Client: This site puts greasy side chains beside acidic ones and the polar backbone of a strand, so a binder has to cover the grease without stranding the polar groups. The target is a short-chain dehydrogenase from Bacillaceae, possibly just one domain of it.

Target: MVANKVVFITGAASGIGYEIGVEFAKQGAKIAFSDVNENVHEVVKDLNEKGYDCISFTCDVTKEDDIQQSIQATFNHYGRMDVLIGVASGKCGFTTLSIFQGR

Starting nanobody: QVQLQESGGGLVQAGGSLRLSCAASGRTDSLISMGWFRQAPGKEREFVAAVIVISGRTYNADSVKGRFTISRDNAKNTVSLQMNSLKPEDTAVYYCAAKGIDEDTGLSTDYWGQGTQVTVSS

The two are predicted to dock like this:
Amino acid sequence: MVANKVVFITGAASGIGYEIGVEFAKQGAKIAFSDVNENVHEVVKDLNEKGYDCISFTCDVTKEDDIQQSIQATFNHYGRMDVLIGVASGKCGFTTLSIFQGR
Amino acid sequence: QVQLQESGGGLVQAGGSLRLSCAASGRTDSLISMGWFRQAPGKEREFVAAVIVISGRTYNADSVKGRFTISRDNAKNTVSLQMNSLKPEDTAVYYCAAKGIDEDTGLSTDYWGQGTQVTVSS
């Protein structure tokens, strides 16, 4: 299952990305919530107050540098990264794949 | 691989109802969500509704809240979209979609059906 896994999610400030992140956190995963919308920080603050282990990034998935910095910071914080879930709108998921491989 | 097949589309009068179904086959144990998107001519594809597999929790776009209900049938590889109080602006090709995790790479993969036409006449 996802217990103790480190999961990075794009498009996670709202909608289905947020819901996936919350459900995985309930199952014991450690979640990096990322979104172009800065509201993602308030989302994670609320989740941390409820006892969930998660971090947040403002990240535009169309910008390789944003993805690279966020993934590296996730790895630096948790010491691993196991799963990457691309939820950002449009066709951006493939850009995230190349950066994850390059780690 | 996962393959998705939609059914249930058609022509209906405004105010009417339709029920779409989507059957998933293949490596379905890897799926983390299933749902529906739609695309009207000349518009971008938009999210309609989804279910999260591990919890059964559902999420609907604001534009369809109260009118559309997504459910995962007791047959574990099928999701349905009950569409009530249909409006002409609901006219679109409806796509079943699913997101899975590739266990070898840890990366998510999106799967799409071929689409089914829903036409709402006034």

Consultant: Nothing here is measured: all structures and effects on binding are computed. Numbering runs sequentially along each chain, with no antibody scheme. Each trial is compared with the parent, the best design so far.

Client: Evaluate I32→Y + I52→N + R57→I. In CDR1, I32 rests on target I20, F24 and I85. In CDR2, I52 touches target E19, I20 and E23, and R57 forms a salt bridge with E19.

Consultant: It probably underperforms the parent by a wide margin, and no reliable pose emerges. Adding polar groups to a greasy patch and removing a charge pair could both hurt, but the effects can't be separated.

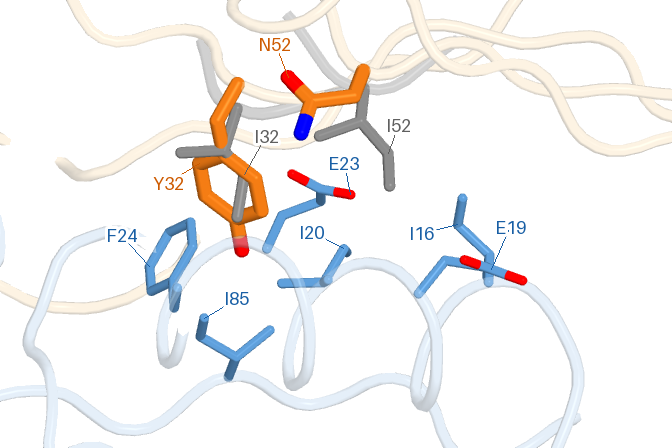
I32→Y and I52→N laid onto the parent's pose near target I20, E23 and F24, with old side chains gray, new ones orange and target residues blue. Dashes in these pictures mark polar contacts in a single prediction; the text follows the consensus of the predictions, so the two can differ.

Client: Does R57→Y alone, at that salt bridge with target E19, do anything to binding?

Consultant: Yes, it is predicted to weaken it greatly, leaving the pose uncertain. Tyrosine has no positive charge to offer glutamate, so the pairing likely helps anchor CDR2.

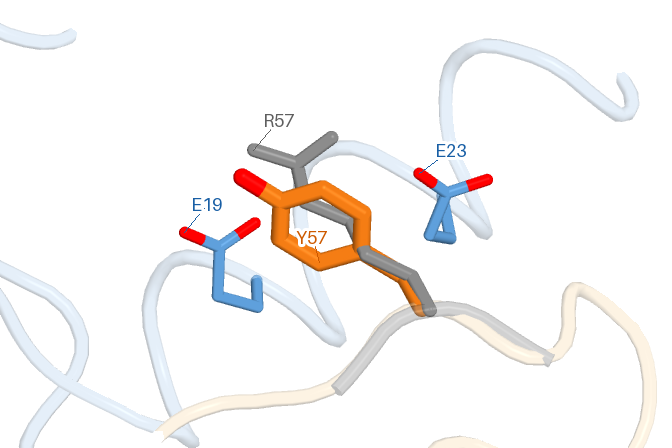
R57→Y laid onto the parent's pose beside target E19 and E23.

Client: Explain what I32→P + S55→A + S108→F does. I32 sits on the greasy patch and S55 against target E23. In CDR3, S108 touches target I85 and hydrogen-bonds to the backbone of L84 and G86.

Consultant: It is expected to impair binding severely, with no dependable pose. Proline may distort CDR1, and phenylalanine may crowd the target strand, though neither is isolated.

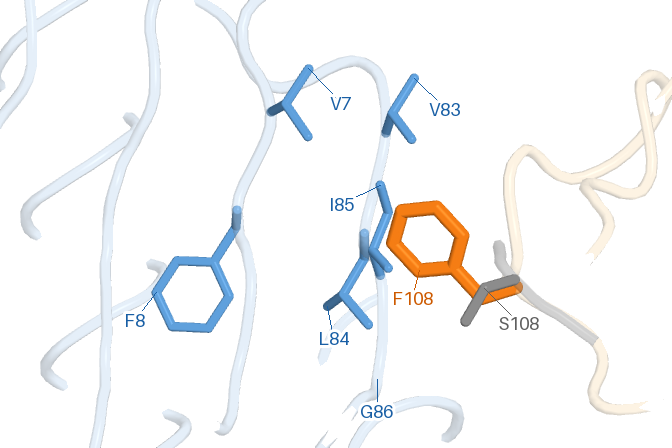
S108→F laid onto the parent's pose by target L84, I85 and G86.

Client: How does I101→T compare? This CDR3 isoleucine lies against target V83 and I85.

Consultant: It probably underperforms the parent, and its placement is unclear. Threonine keeps the branched shape but is smaller and carries a hydroxyl, which likely suits those nonpolar neighbours poorly.

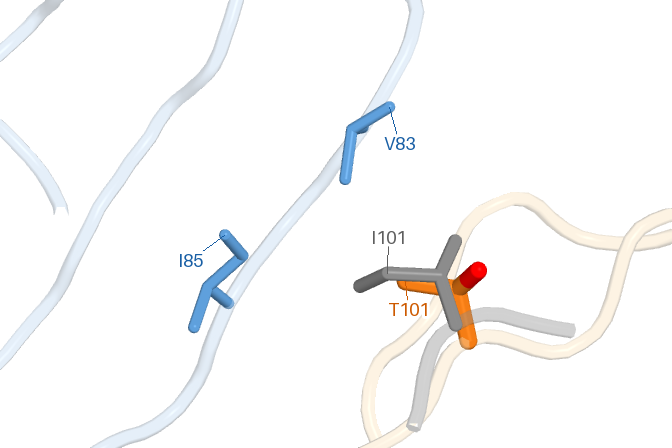
I101→T beside target V83 and I85.

Client: Does I52→L + R57→Y + G106→Y matter? I52 and R57 meet the target helix around E19, while G106 in CDR3 bonds backbone to backbone with target L84.

Consultant: Yes, predicted binding is weaker, and the pose is unresolved. The lost arginine is a plausible cause, although without contacts I can't explain why the drop is smaller than with R57→Y alone.

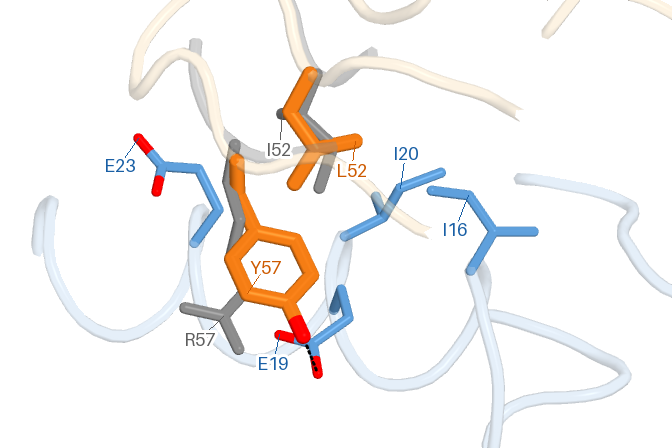
I52→L and R57→Y near target I16, E19, I20 and E23.

Client: What does I101→T + T105→K + S108→L do? I101 and S108 hold the target strand, and T105, also in CDR3, only grazes target F100.

Consultant: It is predicted to impair binding sharply, again without a trustworthy pose. I101→T is already unfavorable alone, and leucine may add crowding where serine fits against the backbone.

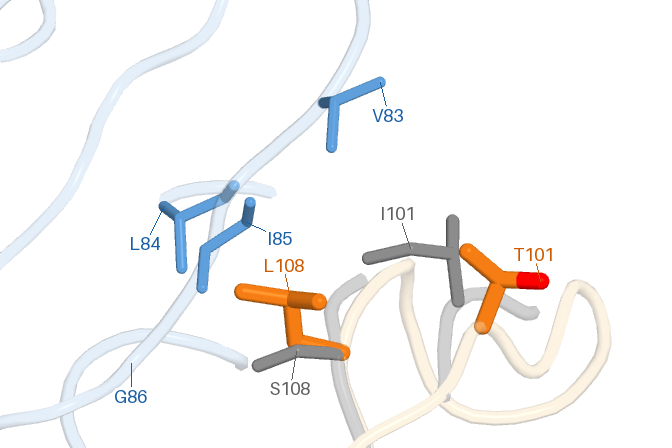
S108→L and I101→T laid onto the parent's pose along target V83 to G86.

Client: Evaluate S33→L. This CDR1 serine hardly reaches target I20.

Consultant: It probably outperforms the parent, and takes its place. The pose shifts, and L33 meets target I16, G93 and F94. Framework residues F37 and F47 reach target C92, and F37 also touches F94. Binder A50 loses target I16, I52 loses E23 and I101 loses I85. The likely gain is that leucine covers nonpolar surface that serine leaves open.

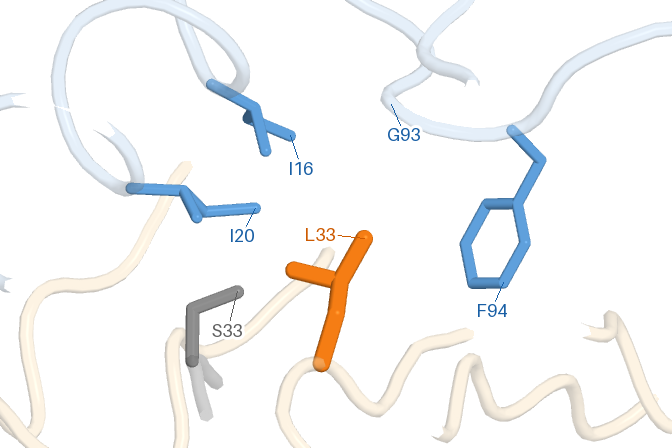
S33→L among target I16, I20, G93 and F94.

Client: Does L33→F + K99→D + I101→L change binding? L33 has those new contacts. K99 in CDR3 touches target F94 and hydrogen-bonds to the G86 backbone, and I101 now rests on target F24 and V83.

Consultant: Yes, it is expected to weaken it greatly, and no firm pose appears. Aspartate is short and can't donate lysine's hydrogen bond, but the two changes in nonpolar shape could also contribute.

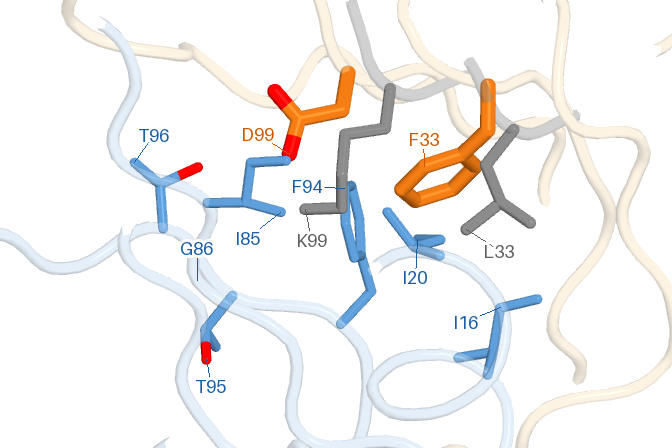
K99→D and L33→F near target I16, G86 and F94.

Client: Explain I52→F + Y59→I + L107→I. I52 touches target E19 and I20, Y59 in CDR2 touches target I16 and E19, and L107 in CDR3 touches target L84.

Consultant: It is predicted to enhance binding, so all three mutations enter the parent. In a shifted pose, F52 spans target E19, I20 and E23, I59 keeps E19, and I107 reaches L97, F100 and Q101. Binder F37 and F47 settle on target I16. L33 trades target I16 and F94 for I20, and I32 loses I85. Better fit against the helices may explain it, though no single mutation can take the credit.

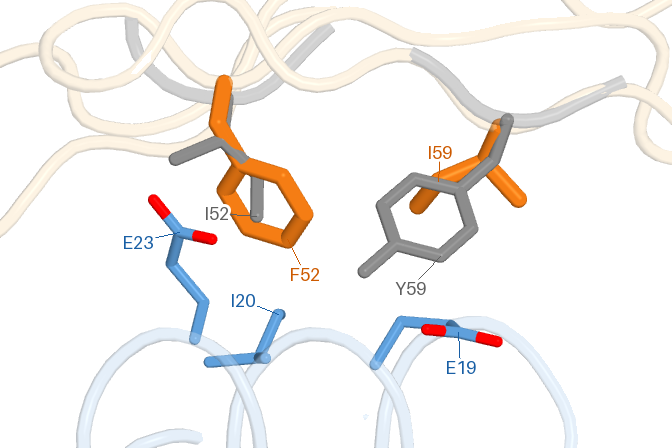
I52→F and Y59→I by target E19, I20 and E23, with the old binder laid onto the new pose.

Client: How does F52→R + S55→K + I101→V compare? F52 lies along the target helix, S55 hydrogen-bonds to target E23, and I101 touches target F24 and V83.

Consultant: It probably falls far below the parent. The nanobody docks differently: R52 touches target I85 and bonds to the L84 backbone, while K55 and V101 merely brush target R103 and V61. Extra positive charge might seem suited to the glutamates, but it apparently fails to make up for the packing lost in this combination.

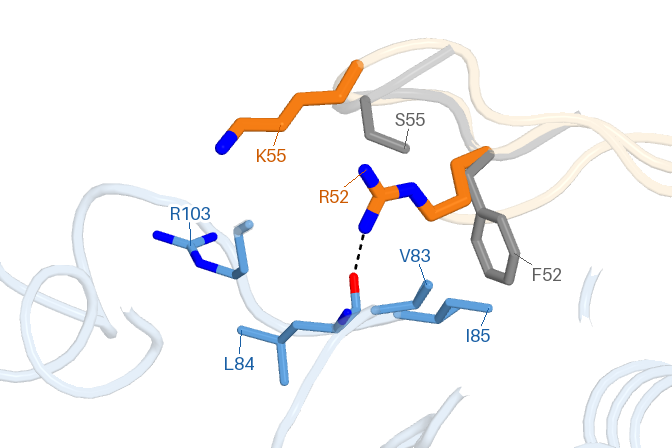
F52→R and S55→K with target L84, I85 and R103, the old binder laid onto the new pose.

Client: Does K99→N do anything? The lysine now leans on target I20 and I85 and still bonds to the G86 backbone.

Consultant: Yes, modelled binding is much weaker, with no convincing pose. Asparagine can donate a hydrogen bond, but like aspartate it is short. Lysine probably works by laying a long carbon chain over nonpolar surface and delivering an amine at the end.

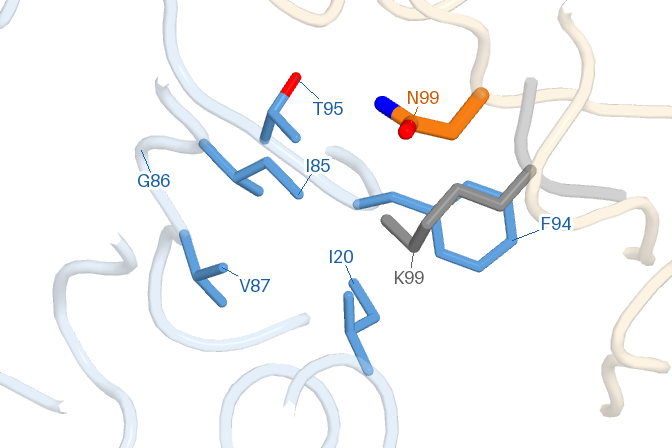
K99→N near target I20, I85 and G86.

Client: What does S108→N do? The serine still touches target I85 and bonds to the backbone of L84 and G86.

Consultant: It is expected to impair binding heavily. N108 touches target I85 and bonds to L84, but the backbone-to-backbone pairing and the G86 bond are gone. The pose shifts, with binder L33 and F37 moving onto target F94, and K99 losing I85 and G86. Every replacement tried here is larger than serine, so room beside the strand seems limited.

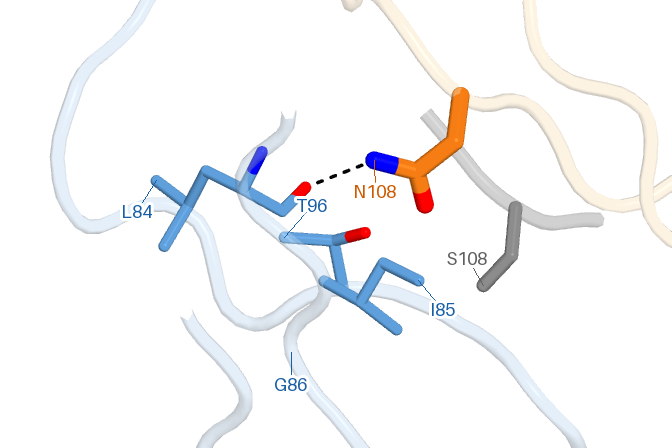
S108→N beside target L84, I85 and G86.

Client: Evaluate I32→F. In this parent, I32 touches just target F24.

Consultant: It probably outperforms the parent and is carried forward. F32 covers target I20, F24 and I85, although binder F37 loses target I16 and K99 loses I85. The broad ring likely fills the space between helix and strand better. The earlier tyrosine has a hydroxyl and comes with other mutations on another parent, so it doesn't rule out a ring here.

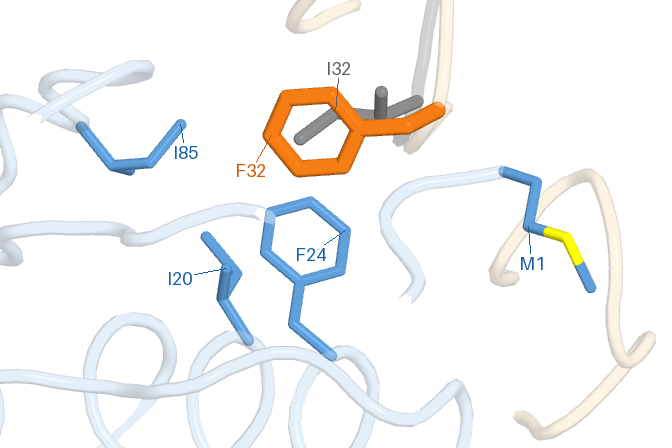
I32→F among target I20, F24 and I85.

Client: Does F52→I + I54→L + I107→Y affect binding? F52 spans target E19, I20 and E23, I54 in CDR2 skims target M1 and Q27, and I107 touches target L84, L97, F100 and Q101.

Consultant: Yes, it is predicted to weaken it greatly. The pose shifts: I52 keeps only target E19, L54 meets E23, and Y107 moves to target I99, bonding to its backbone. Binder S55 and R57 lose their hydrogen bonds to target E23 and the E19 backbone. The fit at both helices seems disturbed, though the blame can't be divided.

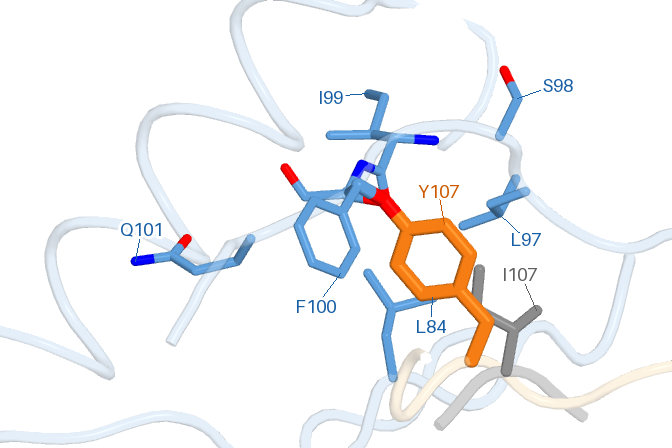
I107→Y near target L97, I99 and F100.

Client: Explain T109→I, at a CDR3 position with no lasting target contact.

Consultant: It is expected to leave binding about unchanged, so the parent stays. I109 doesn't engage the target either, and the added grease presumably has nothing to cover.

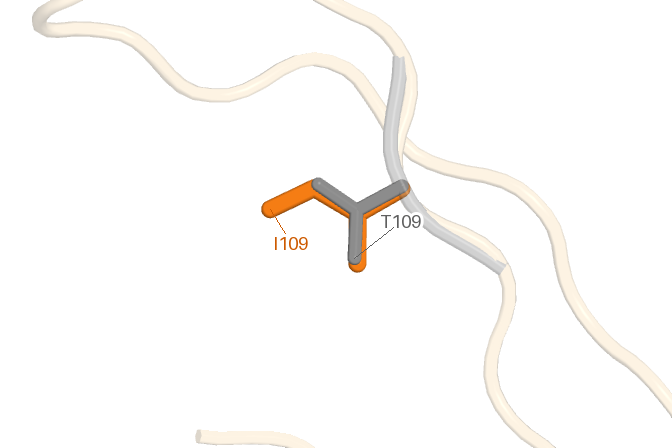
T109→I, with no target residue close enough to draw.

Client: How does L31→I compare? This CDR1 leucine also makes no steady contact with the target.

Consultant: It probably matches the parent and isn't kept. I31 likewise stays off the interface, where a change in branching should matter little.

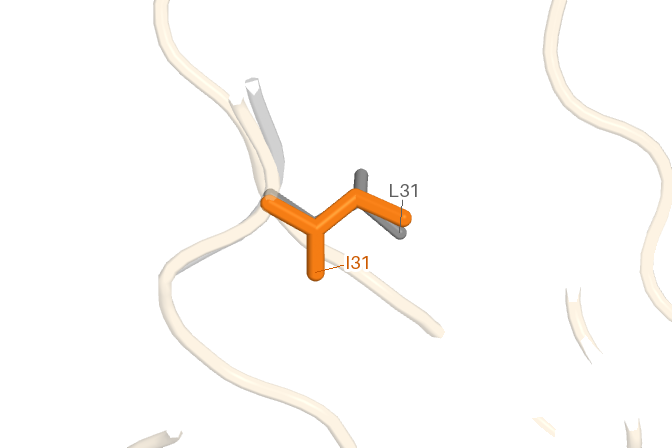
L31→I, with no target residue near enough to show.

Client: Which design comes out best overall?

Consultant: The one carrying I32→F + S33→L + I52→F + Y59→I + L107→I. It is predicted to bind far better than the start, and its modelled interface is confident.

Final nanobody: QVQLQESGGGLVQAGGSLRLSCAASGRTDSLFLMGWFRQAPGKEREFVAAVFVISGRTINADSVKGRFTISRDNAKNTVSLQMNSLKPEDTAVYYCAAKGIDEDTGISTDYWGQGTQVTVSS

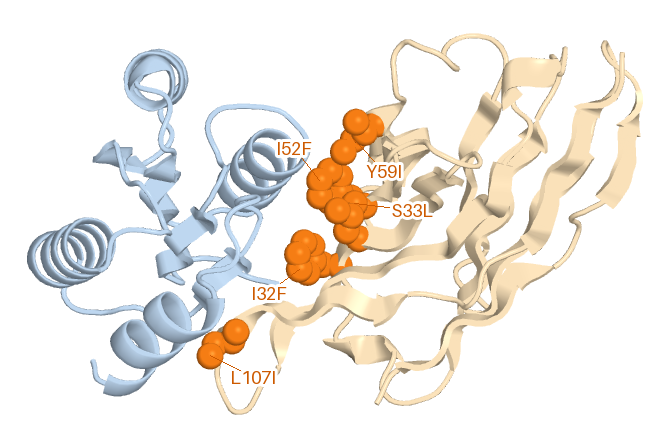
The whole final complex, with the target pale blue, the binder pale orange and side chains that differ from the start as orange spheres.

Client: So what does this target want from a binder?

Consultant: The predictions favor nonpolar coverage of target I20, F24, V83 and I85, with phenylalanine at binder position 32, leucine at 33 and isoleucine at 101. Framework F47 covers target I16. F52 and I59 on the helix bearing target E19, and I107 against target L97 and F100, are favored as a set.

Among polar contacts, they favor R57, which ends up paired with target E19 and E23 despite the like charge of nearby K26, and they retain S55 bonded to E23. Along the target strand, they favor the long K99 reaching G86 and the small S108, which joins G106 in pairing with the L84 backbone.

They argue against removing the charge at binder position 57, shortening 99, enlarging 108 or putting a smaller, polar side chain at 101. Nonpolar swaps away from the interface, as at 31 and 109, bring no predicted gain.